# Side-chain replacements in an antibody Fv against an ArsR-type helix-turn-helix protein

A lone arginine, set in a helix beside a run of acidic residues, is the most distinctive residue of the surface considered here. The target is an HTH arsR-type domain-containing protein from Actinomycetes, and the binder is an antibody Fv. All structures and binding effects described below come from computation, and none has been measured.

Target sequence: MLPEPEVDEIELPAVLFALSDPFRLAIVSALRDGGERPSGELAGDTPKSTHSHHLRTLREAGVTRTRQVGTRCMISLRADALHARFPGLLDAVLTATPVTA

Starting Fv: VH: EVQLQESGPSLVKPSQTLSLTCSVTGDSVTSRRWSWIRKFPGNKLEYMGYIDRKGNAYYHPSLKSRISITRDTSKNQYYLQLNSVTTEDTATYYCASPLGDVWGAGTTVTVSS VL: DIVLTQSPATLSVTPGDSVSLSCRASQSVGNRLHWYQQKSHESPRLLIKYATALESGIPSRFSGSGSGTDFTLSINSVETEDFGMYFCQQRSSKLLTFGGGTKLEIK

This is the structural model for those sequences.
């Protein structure tokens, strides 16, 4: 596991900042059904350095979790933690966000 | 699976130092905050303090002058030291995870002559 | 220090009753309020985290509500294994504190 905040350390301003970017919203939307996806699958057309920054921003805010498998990073949504800390927030964000194919 | 186990003396004389060890298995002592909590004979719980992921300790103000929480990363253990104990420090001492989802079994320490 | 006041101190009920236990904080803790159960000769057991989130493996007859300063633990249809001590705990500051507890006992 790459470093992530404990549930108690998740703060609303950091979460809102992490979700304030259309590319980061797209990553979160792609993870909405649960499960893990390889980091490369979430990149779309985003340059590698920008994508890595987006993933770090989401992880450090407590929105996503990154599990290392060998040289690969598997990304998942910390939905239970967000629901516990901020009931209803993730659902509202996803309802307002277009579903990706 | 995370497991916590307290160890140390069950009897300590007044004015001595109480020293307890918590052995952590199934997780790293550096991956989370780790806590010491005690239950007094009257079923009152006191949060004594914790050590954070960076090794900084934070203490209840009533204990600050006589408590120390430390760790040894090579042994995957963290420790409680409580100086100058009195009979009022008689309690069951627990180590616990940050959210209290995992607790040790507890160790009862009696402070008596 | 944030003081947590639990009431009542003792609650005597018959199995099958529904009950509510109160925890009031001296200042706002947001939702960083947790509920624990402790039976005789056992370690405390986390029931509810963040005021409302049921811990995995805890029966659904337990629920939590509230935010800020006023919090409630509810037990719908108390069972015999539910008798024991109940504590609230706040974690909104570096000084974590427990309430004084409520003893749930058979009437």
């Amino acid at each position: 596991m790459l470093p992530e905040p404990e549930v108690d350390e998740i703060e609303l301003p950091a979460v809102l900042f992490a979700l304030s970017d259309p590319f980061r919203l797209a990553i979160v939307s792609a993870l909405r059904d649960g499960g893990e996806r390889p980091s490369g699958e979430l990149a779309g057309d985003t340059p590698k350095s920008t994508h890595s920054h987006h993933l770090r921003t989401l992880r450090e805010a407590g929105v996503t979790r990154t599990r290392q498998v060998g040289t690969r990073c598997m990304i998942s949504l910390r939905a239970d933690a967000l629901h516990a800390r901020f009931p209803g927030l993730l659902d509202a964000v996803l309802t307002a966000t277009p579903v990706t194919a | 699976e995370v497991q916590l186990q307290e160890s140390g003396p069950s009897l300590v004389k007044p004015s001595q130092t109480l020293s307890l060890t918590c052995s952590v298995t199934g997780d790293s002592v550096t991956s989370r905050r780790w806590s010491w909590i005690r239950k007094f004979p009257g079923n009152k719980l006191e949060y004594m303090g914790y050590i954070d992921r960076k090794g900084n300790a934070y203490y209840h103000p009533s204990l600050k002058s006589r408590i120390s929480i430390t760790r040894d990363t090579s042994k995957n253990q963290y420790y409680l030291q409580l100086n100058s104990v009195t009979t009022e420090d008689t309690a069951t001492y627990y180590c616990a995870s940050p959210l209290g989802d995992v607790w040790g079994a507890g160790t009862t320490v009696t402070v008596s002559s | 220090d944030i003081v947590l006041t639990q009431s009542p101190a003792t609650l005597s009920v018959t199995p099958g009753d529904s009950v509510s236990l109160s925890c009031r904080a001296s200042q706002s803790v947001g939702n960083r309020l947790h509920w624990y159960q402790q039976k005789s000769h056992e370690s405390p057991r986390l029931l509810i985290k963040y005021a409302t989130a049921l811990e995995s493996g805890i029966p659904s007859r337990f629920s939590g509500s509230g935010s800020g300063t006023d919090f409630t633990l509810s037990i719908n249809s108390v069972e015999t294994e539910d008798f024991g001590m109940y504590f609230c705990q706040q974690r909104s500051s570096k000084l974590l504190t427990f309430g004084g507890g409520t003893k749930l006992e058979i009437k």

Heavy- and light-chain residues carry the prefixes H: and L:, while target residues carry none. Numbering is sequential along each chain. Each design is made from, and compared with, the incumbent, meaning the best design so far. The first incumbent is the starting Fv, which has no reliably modelled position on the target.

## 1. H:R33K

In simulations of the complex, the H:R33K variant is predicted to bind about as favorably as the incumbent. The replacement keeps the positive charge in CDR-H1 but exchanges a broad guanidinium group for a compact amine. Neither version settles into a dependable pose, and the starting Fv is retained.

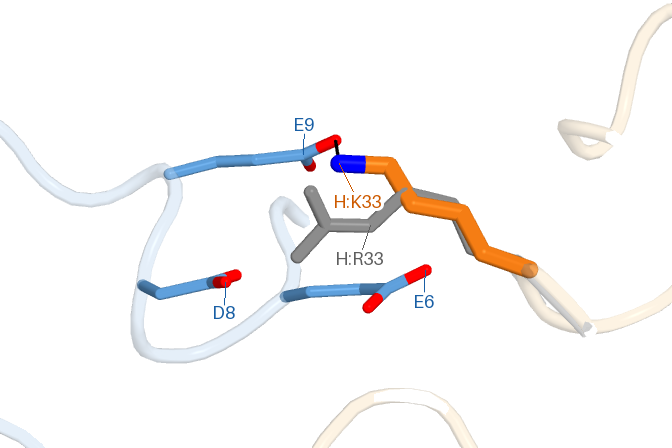
H:R33K near target E6, D8 and E9, with the old side chain in gray, the new one in orange and target residues in blue. Here and below, any dashes link polar atoms that lie close in one sampled model; the discussion ignores those that don't recur across predictions.

## 2. H:R32L, L:R32Y, L:Y50L and L:T52V

The predicted result for H:R32L, L:R32Y, L:Y50L and L:T52V together is a loss relative to the incumbent. The set removes a positive charge from each of CDR-H1 and CDR-L1 and strips the hydroxyls from two CDR-L2 positions. The more hydrophobic surface finds no reliable placement, so contacts cannot explain the loss. The set is dropped.

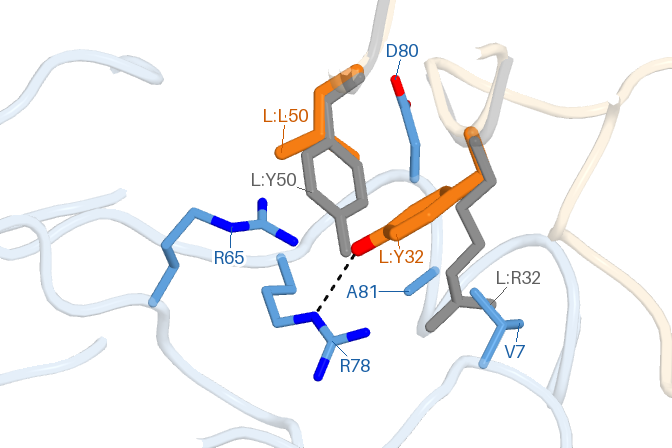
L:R32Y and L:Y50L with target V7, R65, R78, D80 and A81, the old binder overlaid on the new pose.

## 3. H:R33Y, L:N31I, L:H34S and L:R91W

Combining H:R33Y, L:N31I, L:H34S and L:R91W is likely a setback. Aromatic rings replace arginines in CDR-H1 and CDR-L3, while CDR-L1 loses an amide and an imidazole. Giving up positive charge may suit an acidic surface poorly, but the pose remains uncertain and no single replacement can be blamed. None is kept.

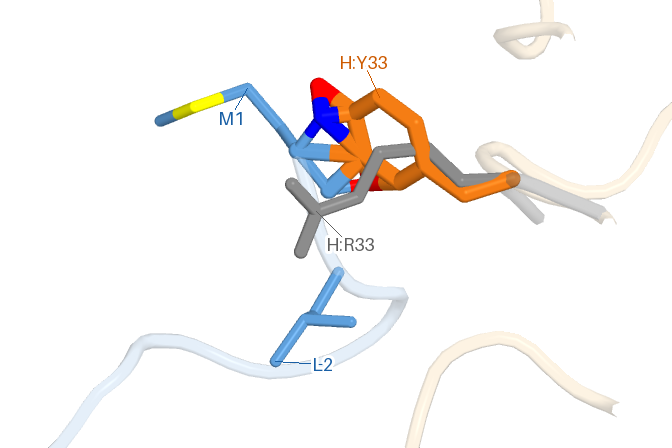
H:R33Y with target M1 and L2, the old binder overlaid on the new pose.

## 4. H:S31L, L:N31A, L:T52K and L:R91L

The variant carrying H:S31L, L:N31A, L:T52K and L:R91L is modelled to bind less favorably than the incumbent. Polar groups in CDR-H1, CDR-L1 and CDR-L3 give way to aliphatic ones, and CDR-L2 gains a lysine. No trustworthy interface emerges to account for the decline, and the starting Fv stays.

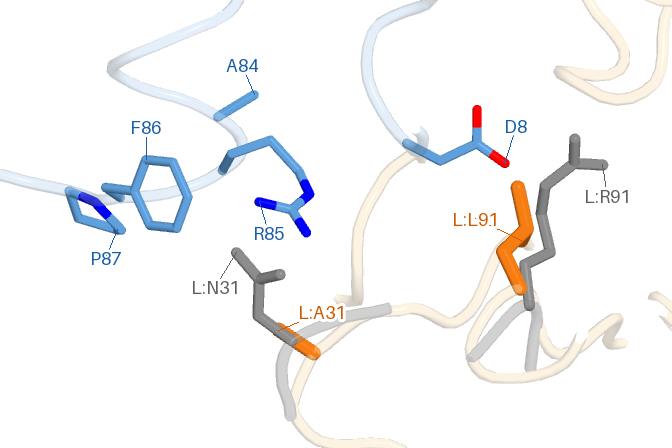
L:N31A and L:R91L near target D8, A84, R85, F86 and P87.

## 5. L:R91N

For L:R91N, the computed result is approximate parity with the incumbent. This CDR-L3 position has no dependable contact as arginine, and as the shorter, neutral asparagine it only grazes D8. So slight a contact appears to add little, and the arginine is retained.

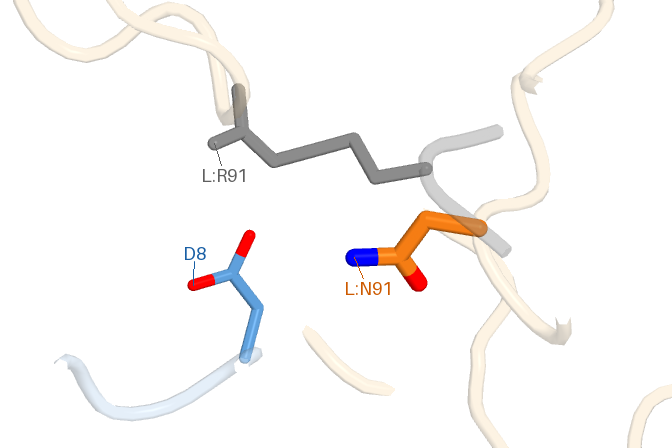
L:R91N beside target D8.

## 6. L:R32A

L:R32A is likely a wash. Alanine removes both bulk and charge from this CDR-L1 position while offering little packing surface in return. The placement of the Fv is unresolved before and after, and the incumbent is unchanged.

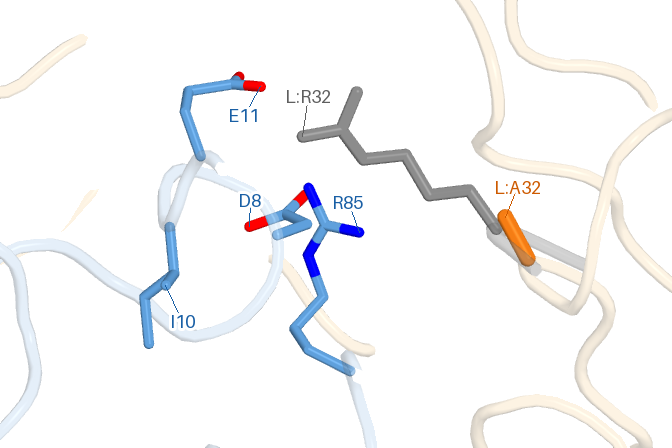
L:R32A near target D8, I10, E11 and R85.

## 7. H:P98V, H:L99A and L:Y50N

In simulations, the variant with H:P98V, H:L99A and L:Y50N is predicted to bind less favorably than the incumbent. CDR-H3 loses a backbone-constraining proline and much of a leucine side chain, and CDR-L2 loses an aromatic ring. Reduced rigidity or packing surface could contribute, although there is no reliable pose against which to check either idea. The replacements are discarded.

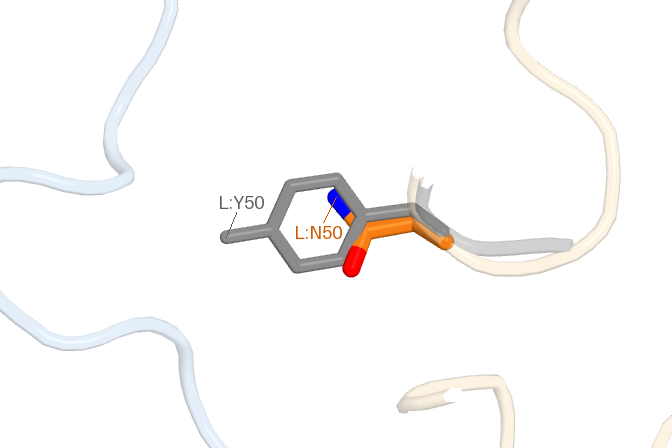
L:Y50N with the old binder overlaid on the new pose, where no target residue is near enough to draw.

## 8. H:R33K, H:N56T and L:R32M

The predicted result for H:R33K, H:N56T and L:R32M is a large gain over the incumbent. A defined interface appears where there was none. H:K33 packs against E6, makes a backbone hydrogen bond with it and forms a salt bridge with E9. L:M32 lies against D8 and R85, a place where a flexible, neutral side chain plausibly fits between opposite charges. H:T56, in CDR-H2, has no persistent target contact.

Since H:R33K alone changes little in design 1, the gain seems to require one or both of the other replacements. All three are carried forward in the new incumbent.

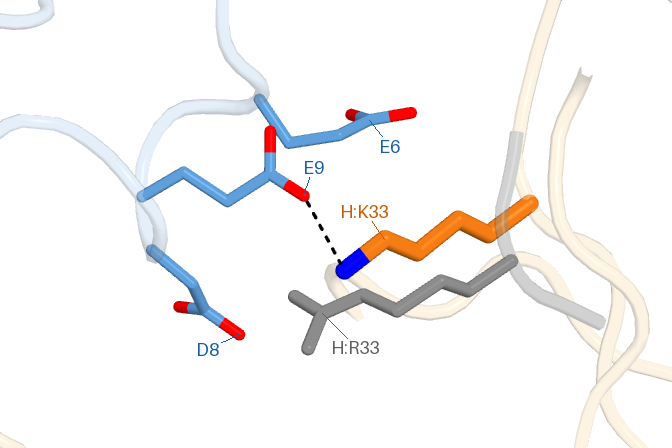
H:R33K with target E6, D8 and E9.

## 9. L:M32K

L:M32K is likely a setback. In place of methionine's packing on D8 and R85, lysine hydrogen-bonds to the D8 backbone, forms a salt bridge with E11 and still rests against R85. It also brings a positive charge close to that arginine. In this background, repulsion and the cost of partly burying a charge may outweigh the new polar contacts. Methionine stays.

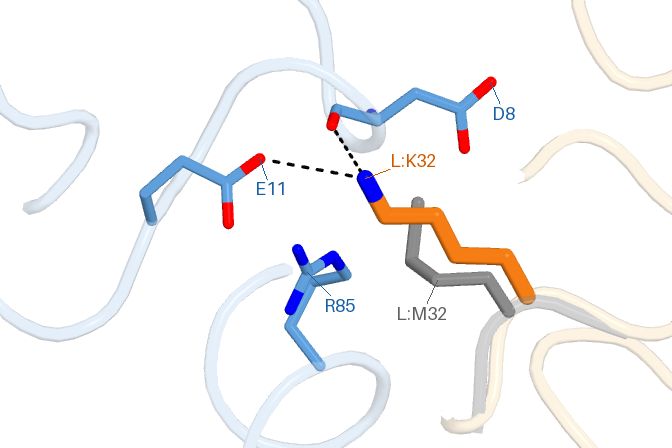
L:M32K among target D8, E11 and R85.

## 10. L:A53Y

The L:A53Y variant is modelled to bind far less favorably than the incumbent. The CDR-L2 alanine packs against A84 in a target helix, whereas with tyrosine the pose is no longer dependable. Two alanines in contact imply a close approach, which probably leaves too little room for a ring. The replacement is rejected.

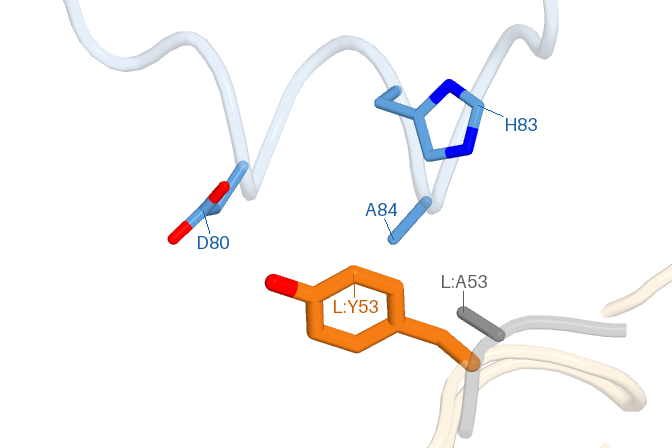
L:A53Y near target D80, H83 and A84.

## 11. H:R32Y, H:K33R and L:Y50H

For H:R32Y, H:K33R and L:Y50H together, the computed result is a large loss relative to the incumbent. Before the change, H:R32 only brushes E6, while H:K33 engages E6 and E9. L:Y50 packs against V7, A84 and R85 and hydrogen-bonds to D8, including its backbone, thereby linking the two target segments.

The variant has no reliable pose. Histidine lacks tyrosine's reach and may fail to make that link, but the simultaneous CDR-H1 replacements prevent a firm attribution. The incumbent is retained.

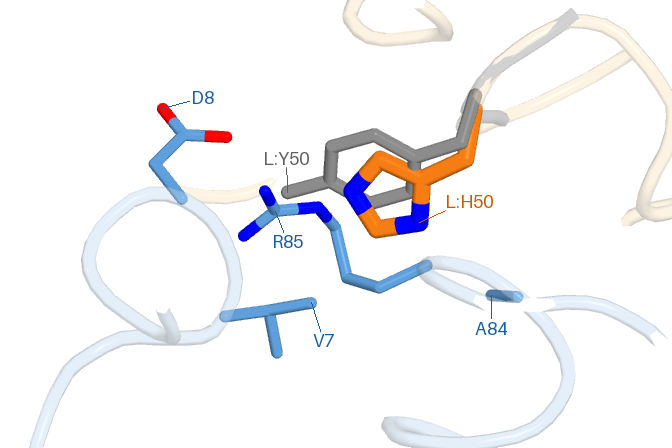
L:Y50H with target V7, D8, A84 and R85, the variant overlaid on the earlier design's pose.

## 12. H:A57T

H:A57T is likely an improvement. Neither alanine nor threonine makes a lasting target contact from this CDR-H2 position, but H:L99 in CDR-H3 now packs against V7. The effect therefore seems indirect, perhaps a small adjustment of the loops around the β-branched threonine. This design becomes the incumbent.

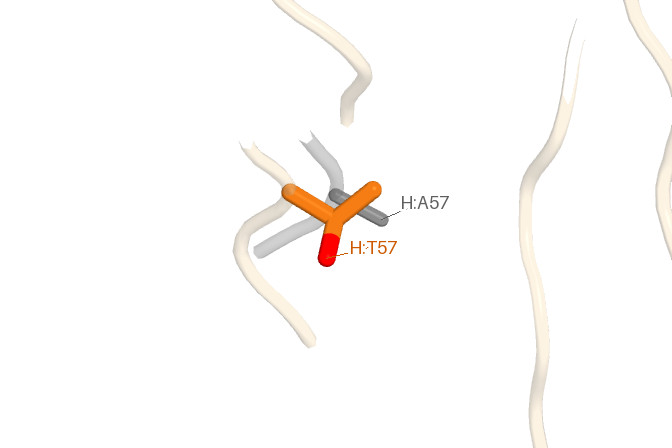
H:A57T, with no target residue near enough to draw.

## 13. H:R32K, H:K33R, H:L99I and L:Y50F

In simulations, the variant with H:R32K, H:K33R, H:L99I and L:Y50F is predicted to bind far less favorably than the incumbent. H:K32 still packs against E6 but lacks the salt bridge that the incumbent's arginine makes there. H:I99 barely reaches V7. L:F50 packs against V7, D8, A84 and R85, yet without a hydroxyl it loses tyrosine's hydrogen bonds to D8. Elsewhere, H:R53 loses its hydrogen bond to the E4 backbone and L:R91 its packing on D8.

H:R33 keeps the backbone hydrogen bond with E6 and forms salt bridges with E6, D8 and E9. This added charge pairing evidently does not offset the other changes, whose individual costs cannot be separated. The set is dropped.

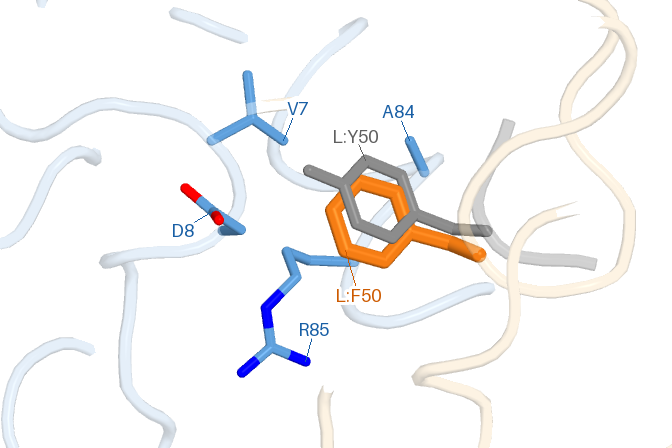
L:Y50F against target V7, D8, A84 and R85.

## 14. L:N31L

The predicted result for L:N31L is a large loss relative to the incumbent. The CDR-L1 asparagine hydrogen-bonds to the backbone of A84 and R85, and with leucine the Fv has no dependable placement. Leucine is similar in size but has no side-chain donor or acceptor, which suggests that the amide's hydrogen bonds help anchor the light chain. Asparagine is kept.

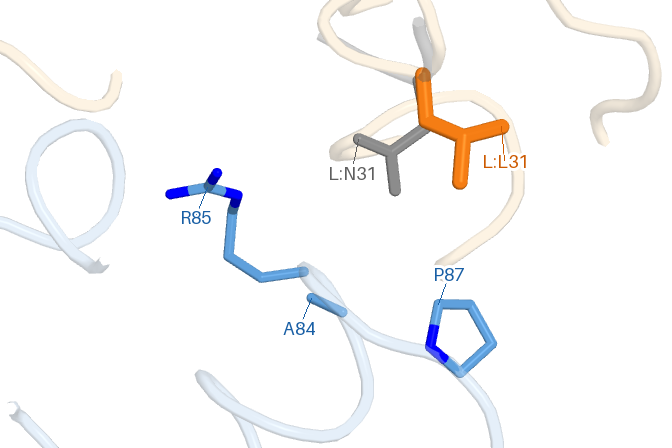
L:N31L with target A84, R85 and P87, the variant overlaid on the earlier design's pose.

## 15. L:M32R

L:M32R is likely a major setback. Restoring the starting arginine removes methionine's packing on D8 and R85 and leaves the pose unresolved. A bulky guanidinium may be harder to accommodate beside R85 than the slimmer lysine, which preserves the pose in design 9. Removing the arginine is not sufficient by itself, however, as alanine shows in design 6. The incumbent stands.

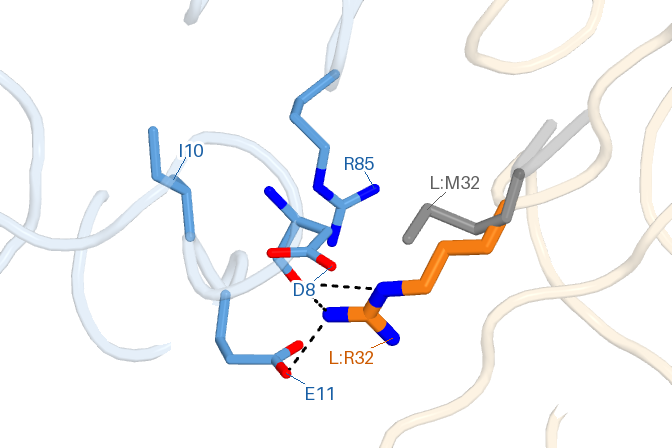
L:M32R near target D8, I10, E11 and R85.

## 16. H:Y58F, H:L99D, L:M32K and L:A53T

The variant carrying H:Y58F, H:L99D, L:M32K and L:A53T is modelled to bind more favorably than the incumbent. H:F58, like the tyrosine before it, has no steady contact with the target. H:D99 gives up leucine's packing on V7 and places a negative charge near E6. L:K32 again bonds to the D8 backbone and pairs with E11 while lying against the like-charged R85. L:T53 preserves the packing on A84, and L:N31 gains a further hydrogen bond to R85.

The contacts explain this gain only in part, since the aspartate looks unfavorable and L:M32K alone is a predicted loss in design 9. The benefit belongs to the combination, and all four replacements enter the new incumbent.

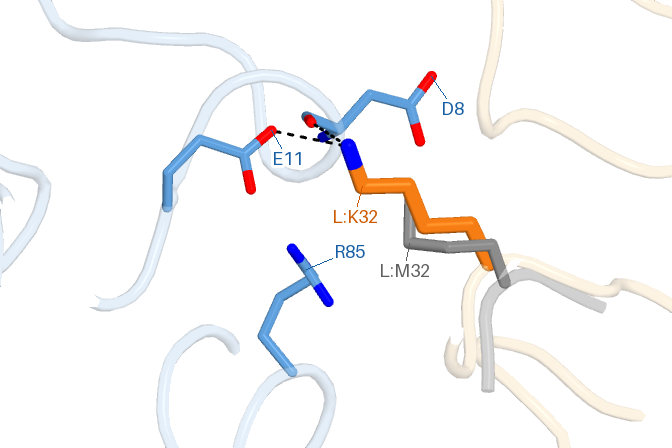
L:M32K with target D8, E11 and R85.

## 17. H:R32Y, H:R53F, L:N31G and L:K32G

For H:R32Y, H:R53F, L:N31G and L:K32G, the computed result is a large loss relative to the incumbent. The aromatic replacements remove H:R32's salt bridge with E6, along with H:R53's salt bridges with E6 and E9 and its hydrogen bond to the E4 backbone. The glycines remove the CDR-L1 side chains that engage D8, E11, A84 and R85. No reliable pose remains, probably because both chains lose polar anchors at once. The set is rejected.

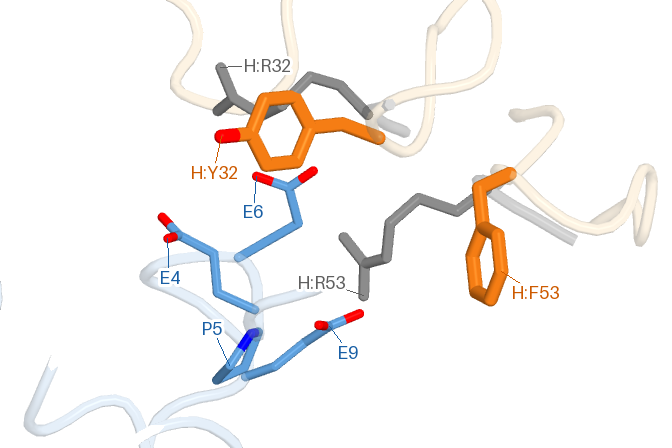
H:R53F and H:R32Y with target E4, P5, E6 and E9, the variant overlaid on the earlier design's pose.

## The resulting Fv and its site

Design 16 is the best overall, with a confidently modelled interface and far better predicted binding than the starting Fv. Its net replacements are H:R33K, H:N56T, H:A57T, H:Y58F, H:L99D, L:R32K and L:A53T.

Final Fv: VH: EVQLQESGPSLVKPSQTLSLTCSVTGDSVTSRKWSWIRKFPGNKLEYMGYIDRKGTTFYHPSLKSRISITRDTSKNQYYLQLNSVTTEDTATYYCASPDGDVWGAGTTVTVSS VL: DIVLTQSPATLSVTPGDSVSLSCRASQSVGNKLHWYQQKSHESPRLLIKYATTLESGIPSRFSGSGSGTDFTLSINSVETEDFGMYFCQQRSSKLLTFGGGTKLEIK

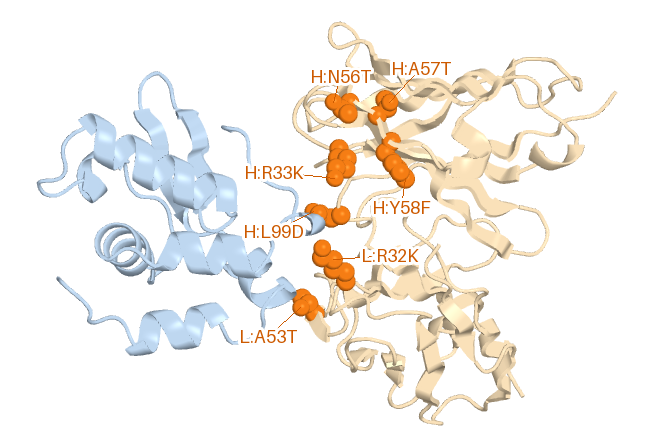
The whole final complex, with the target in pale blue, the binder in pale orange and side chains that differ from the start as orange spheres.

The predictions favor positive side chains facing the target's acidic N-terminal segment. H:R32, H:K33 and H:R53 pair with E6 and E9, H:P98 packs against E6, and L:R91 pairs with D8. The light chain joins this segment to the helix bearing A84 and R85, where the favored residues are a hydrogen-bonding amide at L:31, a tyrosine offering both ring and hydroxyl at L:50, and a small side chain such as alanine or threonine at L:53. At L:32, methionine fits, and lysine reaching E11 is favored only alongside the other replacements of design 16. Threonine at H:57 appears to help indirectly, whereas the aspartate at H:99 has no demonstrated benefit of its own.

The clearest things to avoid, each tested singly, are arginine at L:32, leucine at L:31 and a bulky ring at L:53. Combinations that trade the heavy-chain arginines for hydrophobic residues, replace L:Y50 or restore arginine at H:33 are also disfavored, although the blame there is shared. Overall, the predictions favor charge pairing along the acidic segment, with close packing and backbone hydrogen bonds around A84 and R85.